Biochemist: The target is a cyclophilin TM1367-like domain-containing protein from Hyphomicrobiales, possibly just one domain of it: MSTTVRITIGDTAIDAVCRDTPTARAVVEACPFTAEANVWGEEVFFSAPIDAGDEADQKQVVEPGEIAYWVQGGAIAIGFGPTPASTGDEIRLVAPTNIWADAVGDVRALKAAKAGDPVRVEAV

The starting antibody Fv is: VH: QVQLVQSGAEVKKPGASVKVSCKASGYNILYSYINWVRQAPGQGLEWMGNIKPKKGETNYNEKFKNRVTMTRDTSTSTVYMELSSLRSEDTAVYYCAREQLLYFAYWGQGTLVTVSS VL: DIVMTQSPDSLAVSLGERATINCKSSQSAGYLDEGLYLLTWYQQKPGQPPKLLIYWAQLQRSGVPDRFSGSGSGTDFTLTISSLQAEDVAVYYCQNYDEDSYTFGGGTKVEIK

Modelled complex:
Amino acid sequence: MSTTVRITIGDTAIDAVCRDTPTARAVVEACPFTAEANVWGEEVFFSAPIDAGDEADQKQVVEPGEIAYWVQGGAIAIGFGPTPASTGDEIRLVAPTNIWADAVGDVRALKAAKAGDPVRVEAV
Amino acid sequence: QVQLVQSGAEVKKPGASVKVSCKASGYNILYSYINWVRQAPGQGLEWMGNIKPKKGETNYNEKFKNRVTMTRDTSTSTVYMELSSLRSEDTAVYYCAREQLLYFAYWGQGTLVTVSS
Amino acid sequence: DIVMTQSPDSLAVSLGERATINCKSSQSAGYLDEGLYLLTWYQQKPGQPPKLLIYWAQLQRSGVPDRFSGSGSGTDFTLTISSLQAEDVAVYYCQNYDEDSYTFGGGTKVEIK
């Protein structure tokens, strides 16, 4: 049985189906929480109040819909297109990240997000 | 509202110790490093070290590591910086700051520590 | 040990004119060689704690006026105030992060000419 987390950034909501990972469990346990959005190319990221370590299967280049956690920065990251770190059309995050959930629907909706937008994360 | 409120000014003699507190509110203190930065009169900013309150993990600037101790009390959402064997050149304003995304977005008001004989 | 060198030490600029502050690090500010530079700019007015302006070399904190911008890469970084206002009189500090520690530049005092 999987848990769904709703991530709302400004007026945009993305439902994320959690994977069975230590990071996903930490995020669910922290819910609900709020943060402030940051934008870096076609990526939205925000601080998360969790303590998770590096997982063995981290990814730096992600597929659309993969929801990430950057351990050193303490941030959830959602890439929806190229970033300043990208080569070509790849979605390259700042570092290898723990992938903890998969978005339902099209993460390109996050193109509307702006730096400073309120973020809310809650278990559904 | 994220807020960091520090303890009041202190006057100390050389050789003494000082312990400055920083009480956090408006966020979960466990998961962010709190950094300590000092500024001597008319001088620049100097990073002293940090602490992550959940497990009490610390990183100290090498310059201070033999004289500084950073601790926390999670039940009161408070971190502490203690500097021992004070000298006159330790006279400074001491700031705490919350680390986010590898920068310091929120700062305490500062605590003046004066070391004089 | 990383050294952060700011120049000039002080700068006098007429109201409405451009102010340019430089910061040079003794080694690359690049994070994992990925085009991210962990170089931060703070503003400090007398009697106040520092205020975050720019992070990751070029990202503006929410609520900071558009006249503040950051640029640079590698070891050479610049803070620009495109049209100096009276409230911009302050000392500006750069900061680098490397291997769990932080280093500030020596500061640049900006005054009105």
């Amino acid at each position: 049985m999987s848990t769904t987390v709703r991530i709302t950034i400004g007026d945009t909501a993305i439902d994320a189906v959690c994977r069975d990972t230590p990071t996903a469990r930490a995020v669910v346990e922290a819910c609900p929480f709020t943060a402030e959005a940051n934008v870096w190319g076609e990526e939205v990221f925000f601080s998360a109040p969790i303590d998770a370590g590096d997982e063995a299967d981290q990814k730096q280049v992600v597929e659309p819909g993969e929801i990430a956690y950057w351990v050193q920065g303490g941030a959830i990251a959602i890439g929806f297109g190229p970033t300043p770190a990208s080569t070509g059309d790849e979605i390259r995050l700042v570092a290898p990240t723990n992938i903890w959930a998969d978005a339902v629907g099209d993460v390109r909706a996050l193109k509307a997000a702006k730096a400073g937008d309120p973020v809310r994360v809650e278990a559904v | 509202q994220v807020q960091l409120v520090q303890s009041g000014a202190e006057v100390k003699k050389p050789g003494a110790s000082v312990k400055v507190s920083c009480k956090a509110s408006g966020y979960n203190i466990l998961y962010s490093y709190i950094n300590w930065v000092r500024q001597a009169p008319g001088q620049g900013l100097e990073w002293m070290g940090n602490i992550k309150p959940k497990k009490g993990e610390t990183n100290y600037n090498e310059k201070f590591k033999n004289r500084v101790t950073m601790t926390r009390d999670t039940s009161t959402s408070t971190v502490y910086m203690e500097l021992s064997s004070l000298r006159s050149e330790d006279t400074a304003v001491y700031y705490c700051a919350r680390e986010q995304l590898l920068y310091f977005a929120y700062w305490g008001q500062g605590t003046l520590v004066t070391v004089s004989s | 040990d990383i050294v952060m060198t700011q120049s000039p030490d002080s700068l006098a600029v007429s109201l409405g004119e451009r102010a340019t502050i430089n910061c040079k690090s003794s080694q690359s500010a690049g994070y994992l060689d990925e085009g991210l530079y962990l170089l931060t700019w703070y503003q400090q007015k007398p009697g106040q704690p520092p205020k975050l302006l720019i992070y990751w070399a070029q990202l503006q904190r929410s609520g900071v006026p558009d006249r503040f911008s950051g640029s640079g890469s590698g070891t050479d970084f610049t803070l620009t105030i495109s049209s100096l206002q009276a409230e911009d009189v302050a000392v500006y500090y750069c900061q680098n992060y490397d291997e769990d520690s932080y280093t500030f530049g020596g500061g640049t005092k900006v005054e009105i000419k």

Structural biologist: All structures and effects here are computed predictions, and none has been confirmed by experiment.

Biochemist: Numbering each chain sequentially, what happens with VH Y31F and VL Y31F/Y55W/S62G?

Structural biologist: The predicted effect is strongly negative, so the starting design remains the baseline. Originally, VL Y31 hydrogen-bonds to target W70 and Q72, and framework residue VL Y55 to target N38. The variant cannot be placed reliably, which leaves the cause open.

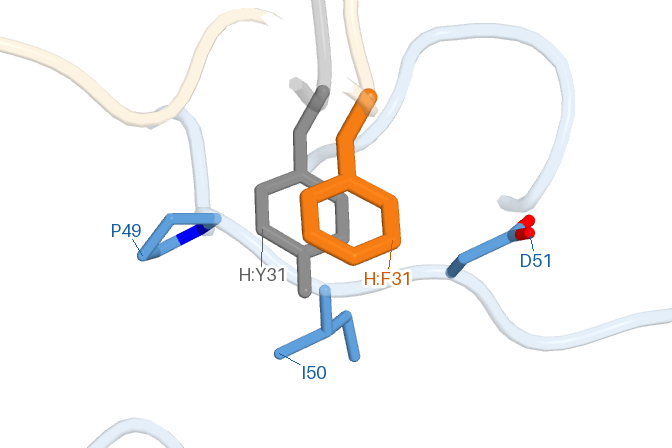
VH Y31F by target P49, I50 and D51, with the old side chain gray, the new one orange and the target blue. These views use one predicted model apiece and draw its polar contacts as dashes; the text follows the consensus of the predictions, so the two can differ.

Biochemist: What about VH Y31F/K55R with VL L32Y?

Structural biologist: The predicted effect is positive, and this becomes the baseline. VH F31 keeps the tyrosine's packing against target P49, I50 and D51, while VH R55 forms a salt bridge to target D51, which lysine only grazed. In CDR-L1, the larger VL Y32 reaches beyond target A95 to Q60 and P96, and VL D33 takes over from VL E34 in pairing with target Q60 and R92.

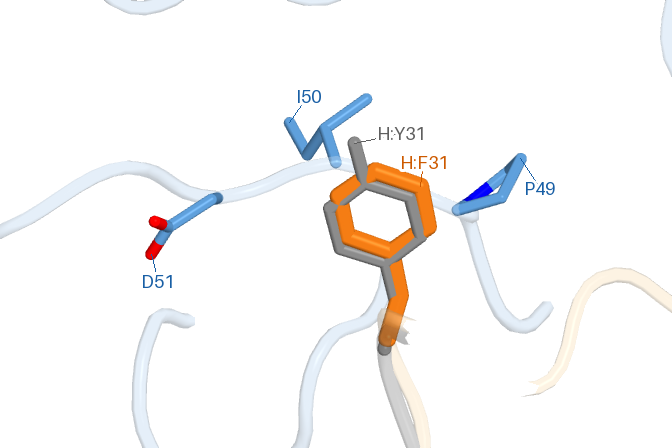
VH Y31F beside target P49, I50 and D51.

Biochemist: And VH K54L with VL G35A/W56S/Y97D?

Structural biologist: That has a negative predicted effect. VH L54 cannot keep the salt bridge to target D51, and VL D97 loses hold of target Q72. Serine at VL 56 gives up tryptophan's packing on target W40, F45, W70 and V94. VL A35 picks up target V94, apparently too little compensation.

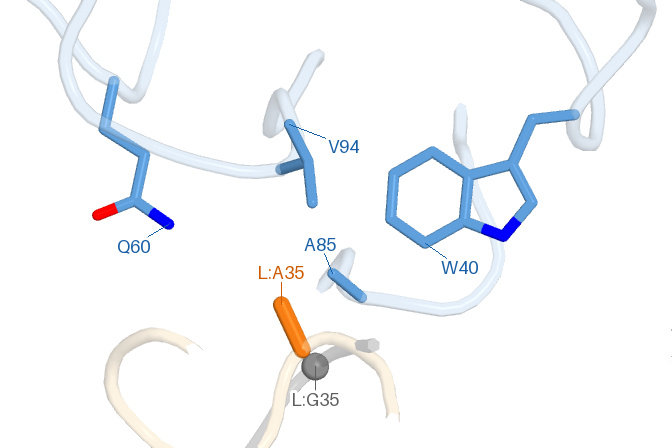
VL G35A near target W40, Q60, A85 and V94.

Biochemist: How does VH K52Y/F104L with VL A57G fare?

Structural biologist: Its predicted effect is positive, making it the new baseline. VH Y52 in CDR-H2 rests against target D51, where lysine no longer had a lasting contact. The other swapped residues stay off the target and could act indirectly, so the ring cannot take sole credit.

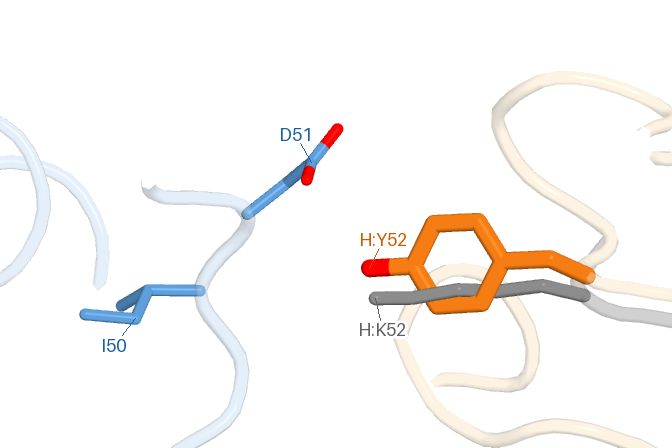
VH K52Y with target I50 and D51.

Biochemist: What comes of VH E57T/L101F with VL Y32L?

Structural biologist: A large negative effect is predicted. In CDR-H3, VH F101 packs against target N38, F45, F46, W70 and A75, where leucine made only glancing contact. But VL L32 shifts from target Q60, A95 and P96 to W70 and V94, and VL Y55 loses its bond to target N38. That rearrangement may outweigh the added packing.

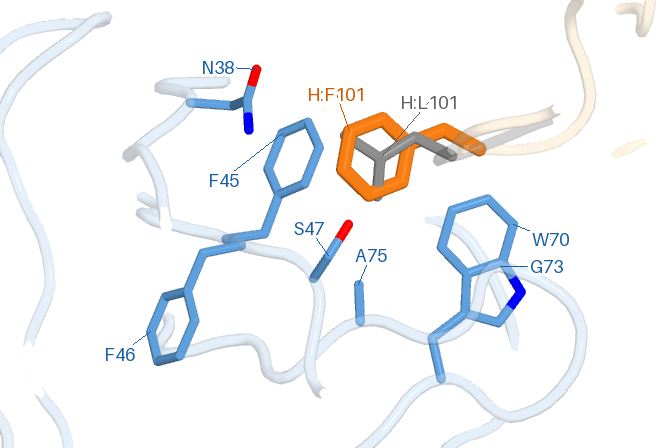
VH L101F among target N38, F45, F46, S47, W70 and A75.

Biochemist: Suppose we take VH F31N/L102N and VL W56F.

Structural biologist: The predicted effect is sharply negative. VH N31 retains only target P49, and VL F56 lets go of target W40 and V94. VH N102 trades packing on target W70, Q72 and G73 for a backbone hydrogen bond at Q72. Shrinking the nonpolar contact surface is a plausible cause.

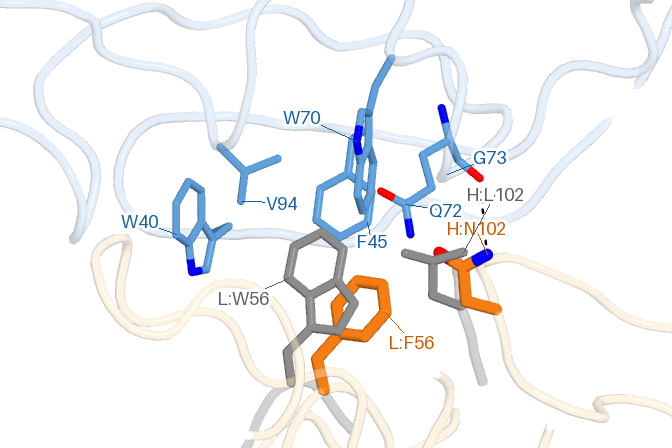
VL W56F and VH L102N with target W40, F45, W70, Q72, G73 and V94.

Biochemist: What do VH Y52N/L101Y and VL Y55Q do?

Structural biologist: Their predicted effect is very negative. VH Y101 packs well and hydrogen-bonds to target N38 and S47, but VH N52 leaves target D51 and VL Q55 leaves target N38. New hydrogen bonds in one place do not guarantee a better whole.

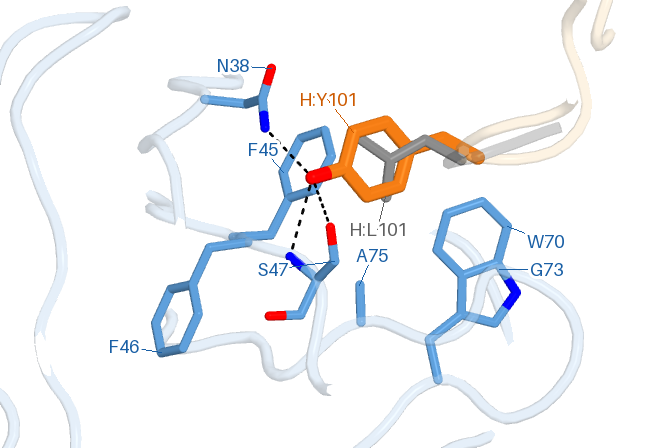
VH L101Y amid target N38, F45, F46, S47, W70 and A75.

Biochemist: And VH Y52V with VL Y31Q/Y97I?

Structural biologist: Again the predicted effect is strongly negative. None of the replacements keeps its tyrosine's contacts: VH 52 with target D51, VL 97 with target Q72, or VL 31 with target W70, Q72, V94 and A95. Glutamine can hydrogen-bond, but lacks the ring that probably holds VL 31 against that surface.

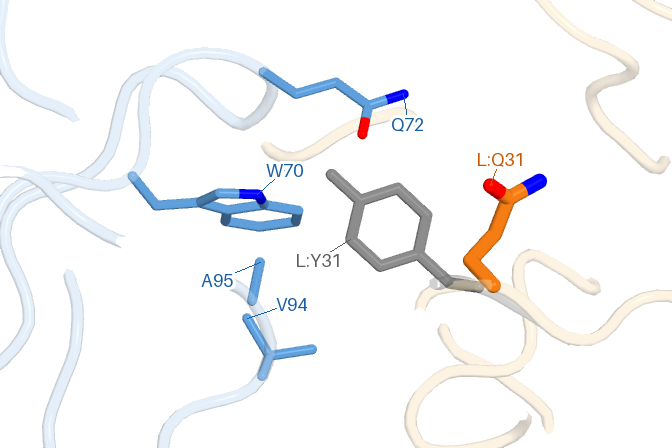
VL Y31Q near target W70, Q72, V94 and A95.

Biochemist: How about VH Q100E with VL Y32P/D33T/S101R?

Structural biologist: The predicted effect is neutral, and the baseline stands. VH E100 preserves the hydrogen bond to target S47, and VL P32 still touches target A95. VL T33 drops the links to target Q60 and R92, suggesting that those are dispensable.

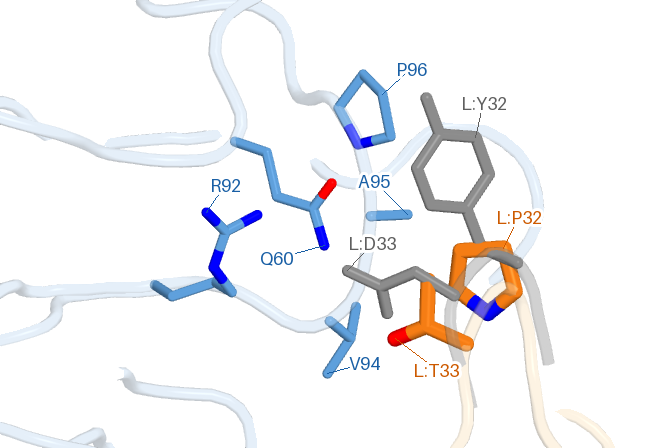
VL Y32P/D33T beside target Q60, R92, V94, A95 and P96.

Biochemist: What of VH L101F with VL Y32P/E99D?

Structural biologist: Here the predicted effect is negative. VH F101 again adds packing around target F45 and F46, but this time VL P32 loses contact altogether, and VL W56 slips off target V94. VL 99 touches the target in neither form. The trouble may lie in the combination.

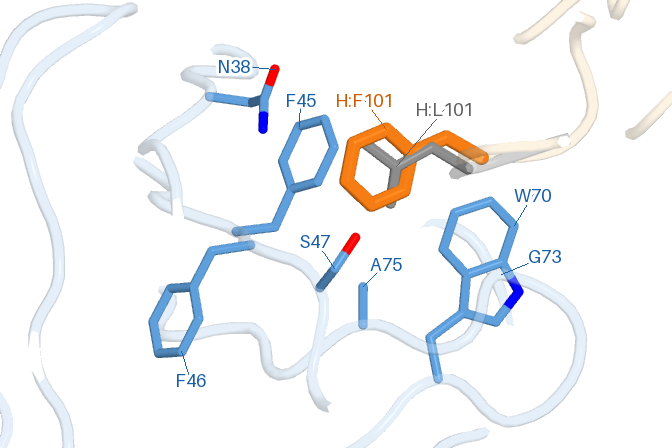
VH L101F by target N38, F45, F46, S47 and A75.

Biochemist: And VH Y103H with VL Y31F/G35A?

Structural biologist: Essentially no change is predicted, so the baseline stays. VL F31 loses tyrosine's hydrogen bonds yet still lies against target W70, Q72 and V94, implying that the ring matters more than the hydroxyl. VL A35 meets target A85, and VH 103 gives up only a faint touch on target N38.

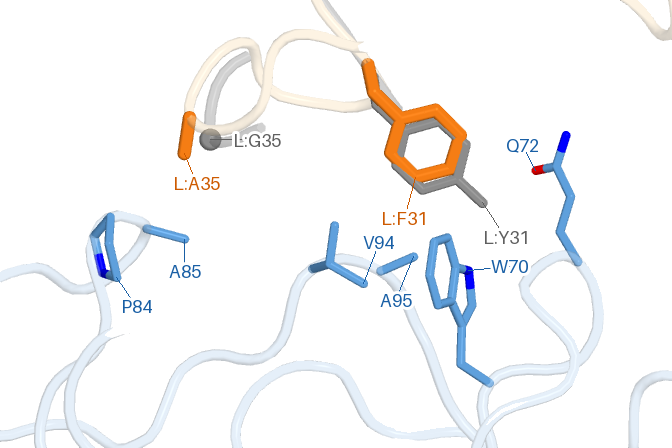
VL Y31F/G35A with target W70, Q72, P84, A85, V94 and A95.

Biochemist: What follows from VH F31L with VL Y32D/L59I?

Structural biologist: The predicted effect is heavily negative. VH L31 keeps phenylalanine's partners, but VL D32 leaves target Q60, A95 and P96, and VL I59 leaves target W40. A charge beside nonpolar residues, or isoleucine's different branching, could be responsible.

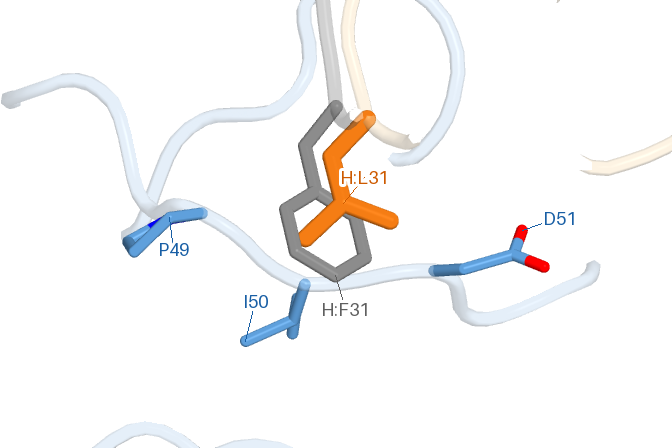
VH F31L against target P49, I50 and D51.

Biochemist: How does VH E57T/L101F/Y103A with VL Q58D compare?

Structural biologist: A positive effect is predicted, and it becomes the baseline. VH F101 packs against target N38, F45, F46, S47, W70 and A75, while the other swapped residues make no lasting contact. Unlike the earlier designs with VH L101F, this one keeps VL Y32. That may let the ring pay off, though VH Y103A or VL Q58D could also contribute.

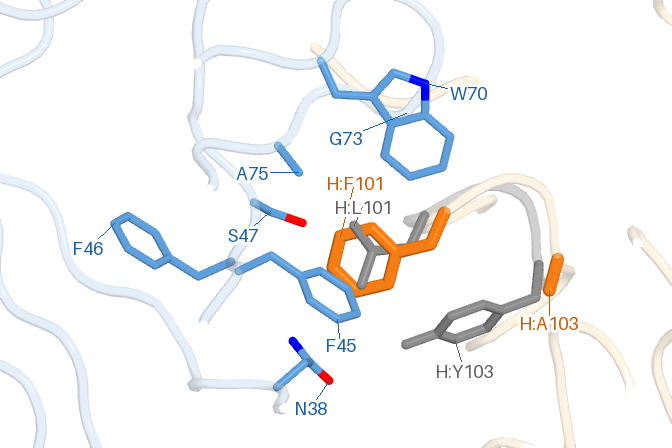
VH L101F/Y103A near target N38, F45, F46, S47, W70 and A75.

Biochemist: What about VH F31R/R55S with VL L36H/W56L?

Structural biologist: The predicted effect is strongly negative, with no dependable binding arrangement. The swaps alter residues that met target P49 to D51, along with those covering target W40 and V94. Disturbing both patches may be too much.

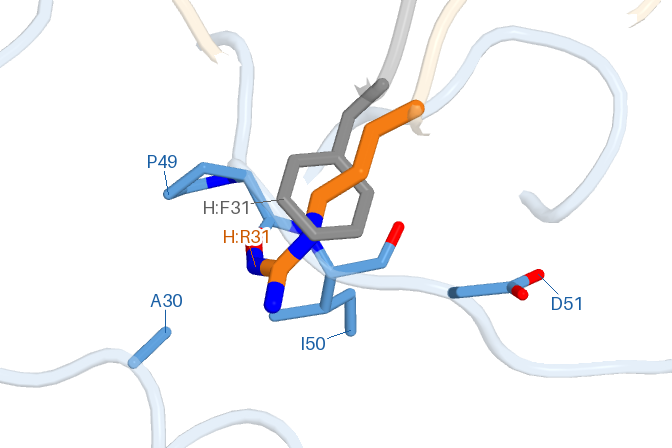
VH F31R with target A30, P49, I50 and D51.

Biochemist: And VH F31Y/R55K with VL D33N?

Structural biologist: Those are neutral in predicted effect and are not carried forward. VH Y31 packs as phenylalanine did, and VH K55 keeps the salt bridge to target D51. VL N33 only brushes target Q60 and R92, another sign that the aspartate is optional.

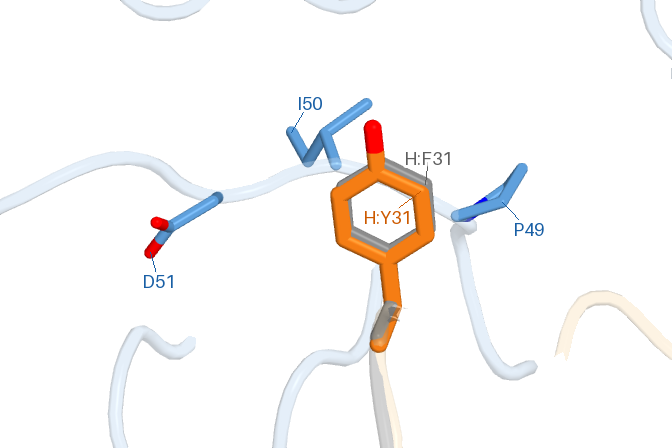
VH F31Y alongside target P49, I50 and D51.

Biochemist: What happens with VH R98W/F101R and VL Y31W?

Structural biologist: The predicted effect is markedly negative, and the antibody's placement is uncertain. Arginine would bring charge to the aromatic patch around target F45, F46 and W70, and tryptophan may be too bulky at VL 31. VH R98 only skimmed target S47, but might support its loop.

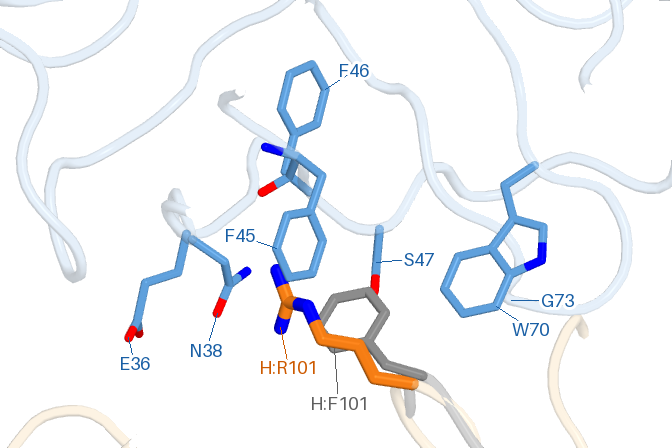
VH F101R, laid onto the baseline's pose, near target N38, F45, F46, S47 and W70.

Biochemist: And VH F31I/F101M with VL L59R?

Structural biologist: This has a large negative predicted effect, again without a trustworthy placement. The VH swaps remove the rings facing target P49 and F45, and arginine replaces a leucine lying against target W40 and F45. Their shares cannot be separated.

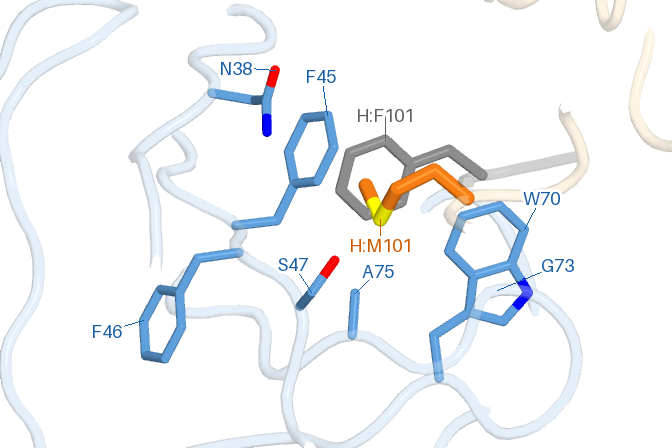
VH F101M among target N38, F45, F46, S47, W70 and A75.

Biochemist: Which design comes out best overall?

Structural biologist: The one carrying VH Y31F/K52Y/K55R/E57T/L101F/Y103A/F104L and VL L32Y/A57G/Q58D, predicted to be far better than the start, with a confidently modelled interface: VH: QVQLVQSGAEVKKPGASVKVSCKASGYNILFSYINWVRQAPGQGLEWMGNIYPKRGTTNYNEKFKNRVTMTRDTSTSTVYMELSSLRSEDTAVYYCAREQFLALAYWGQGTLVTVSS VL: DIVMTQSPDSLAVSLGERATINCKSSQSAGYYDEGLYLLTWYQQKPGQPPKLLIYWGDLQRSGVPDRFSGSGSGTDFTLTISSLQAEDVAVYYCQNYDEDSYTFGGGTKVEIK

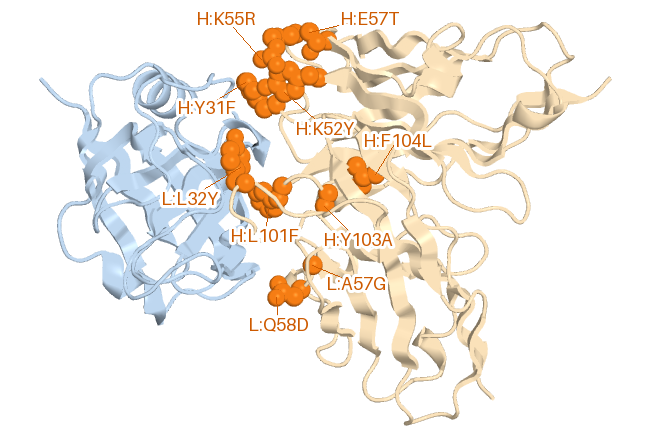
The final complex, with the target pale blue, the binder pale orange and side chains changed from the start as orange spheres.

Biochemist: So what does this target want from a binder?

Structural biologist: With the caveat that swaps always come in groups, the predictions favor aromatic and nonpolar coverage of target W40, F45, W70 and V94. That means tryptophan at VL 56, leucines at VL 36, VL 59 and VH 102, and tyrosine or phenylalanine at VL 31. Phenylalanine at VH 101 extends that coverage, though it features in a gain only with VL Y32 retained.

Around target P49 to D51, they favor phenylalanine or tyrosine at VH 31, tyrosine at VH 52, and positive charges at VH 54 and 55. Tyrosines at VL 55 and 97 supply hydrogen bonds to target N38 and Q72, whereas the salt bridge to target R92 looks optional. The things to avoid are shrinking the contacting rings and putting charged or small polar side chains on the nonpolar patches.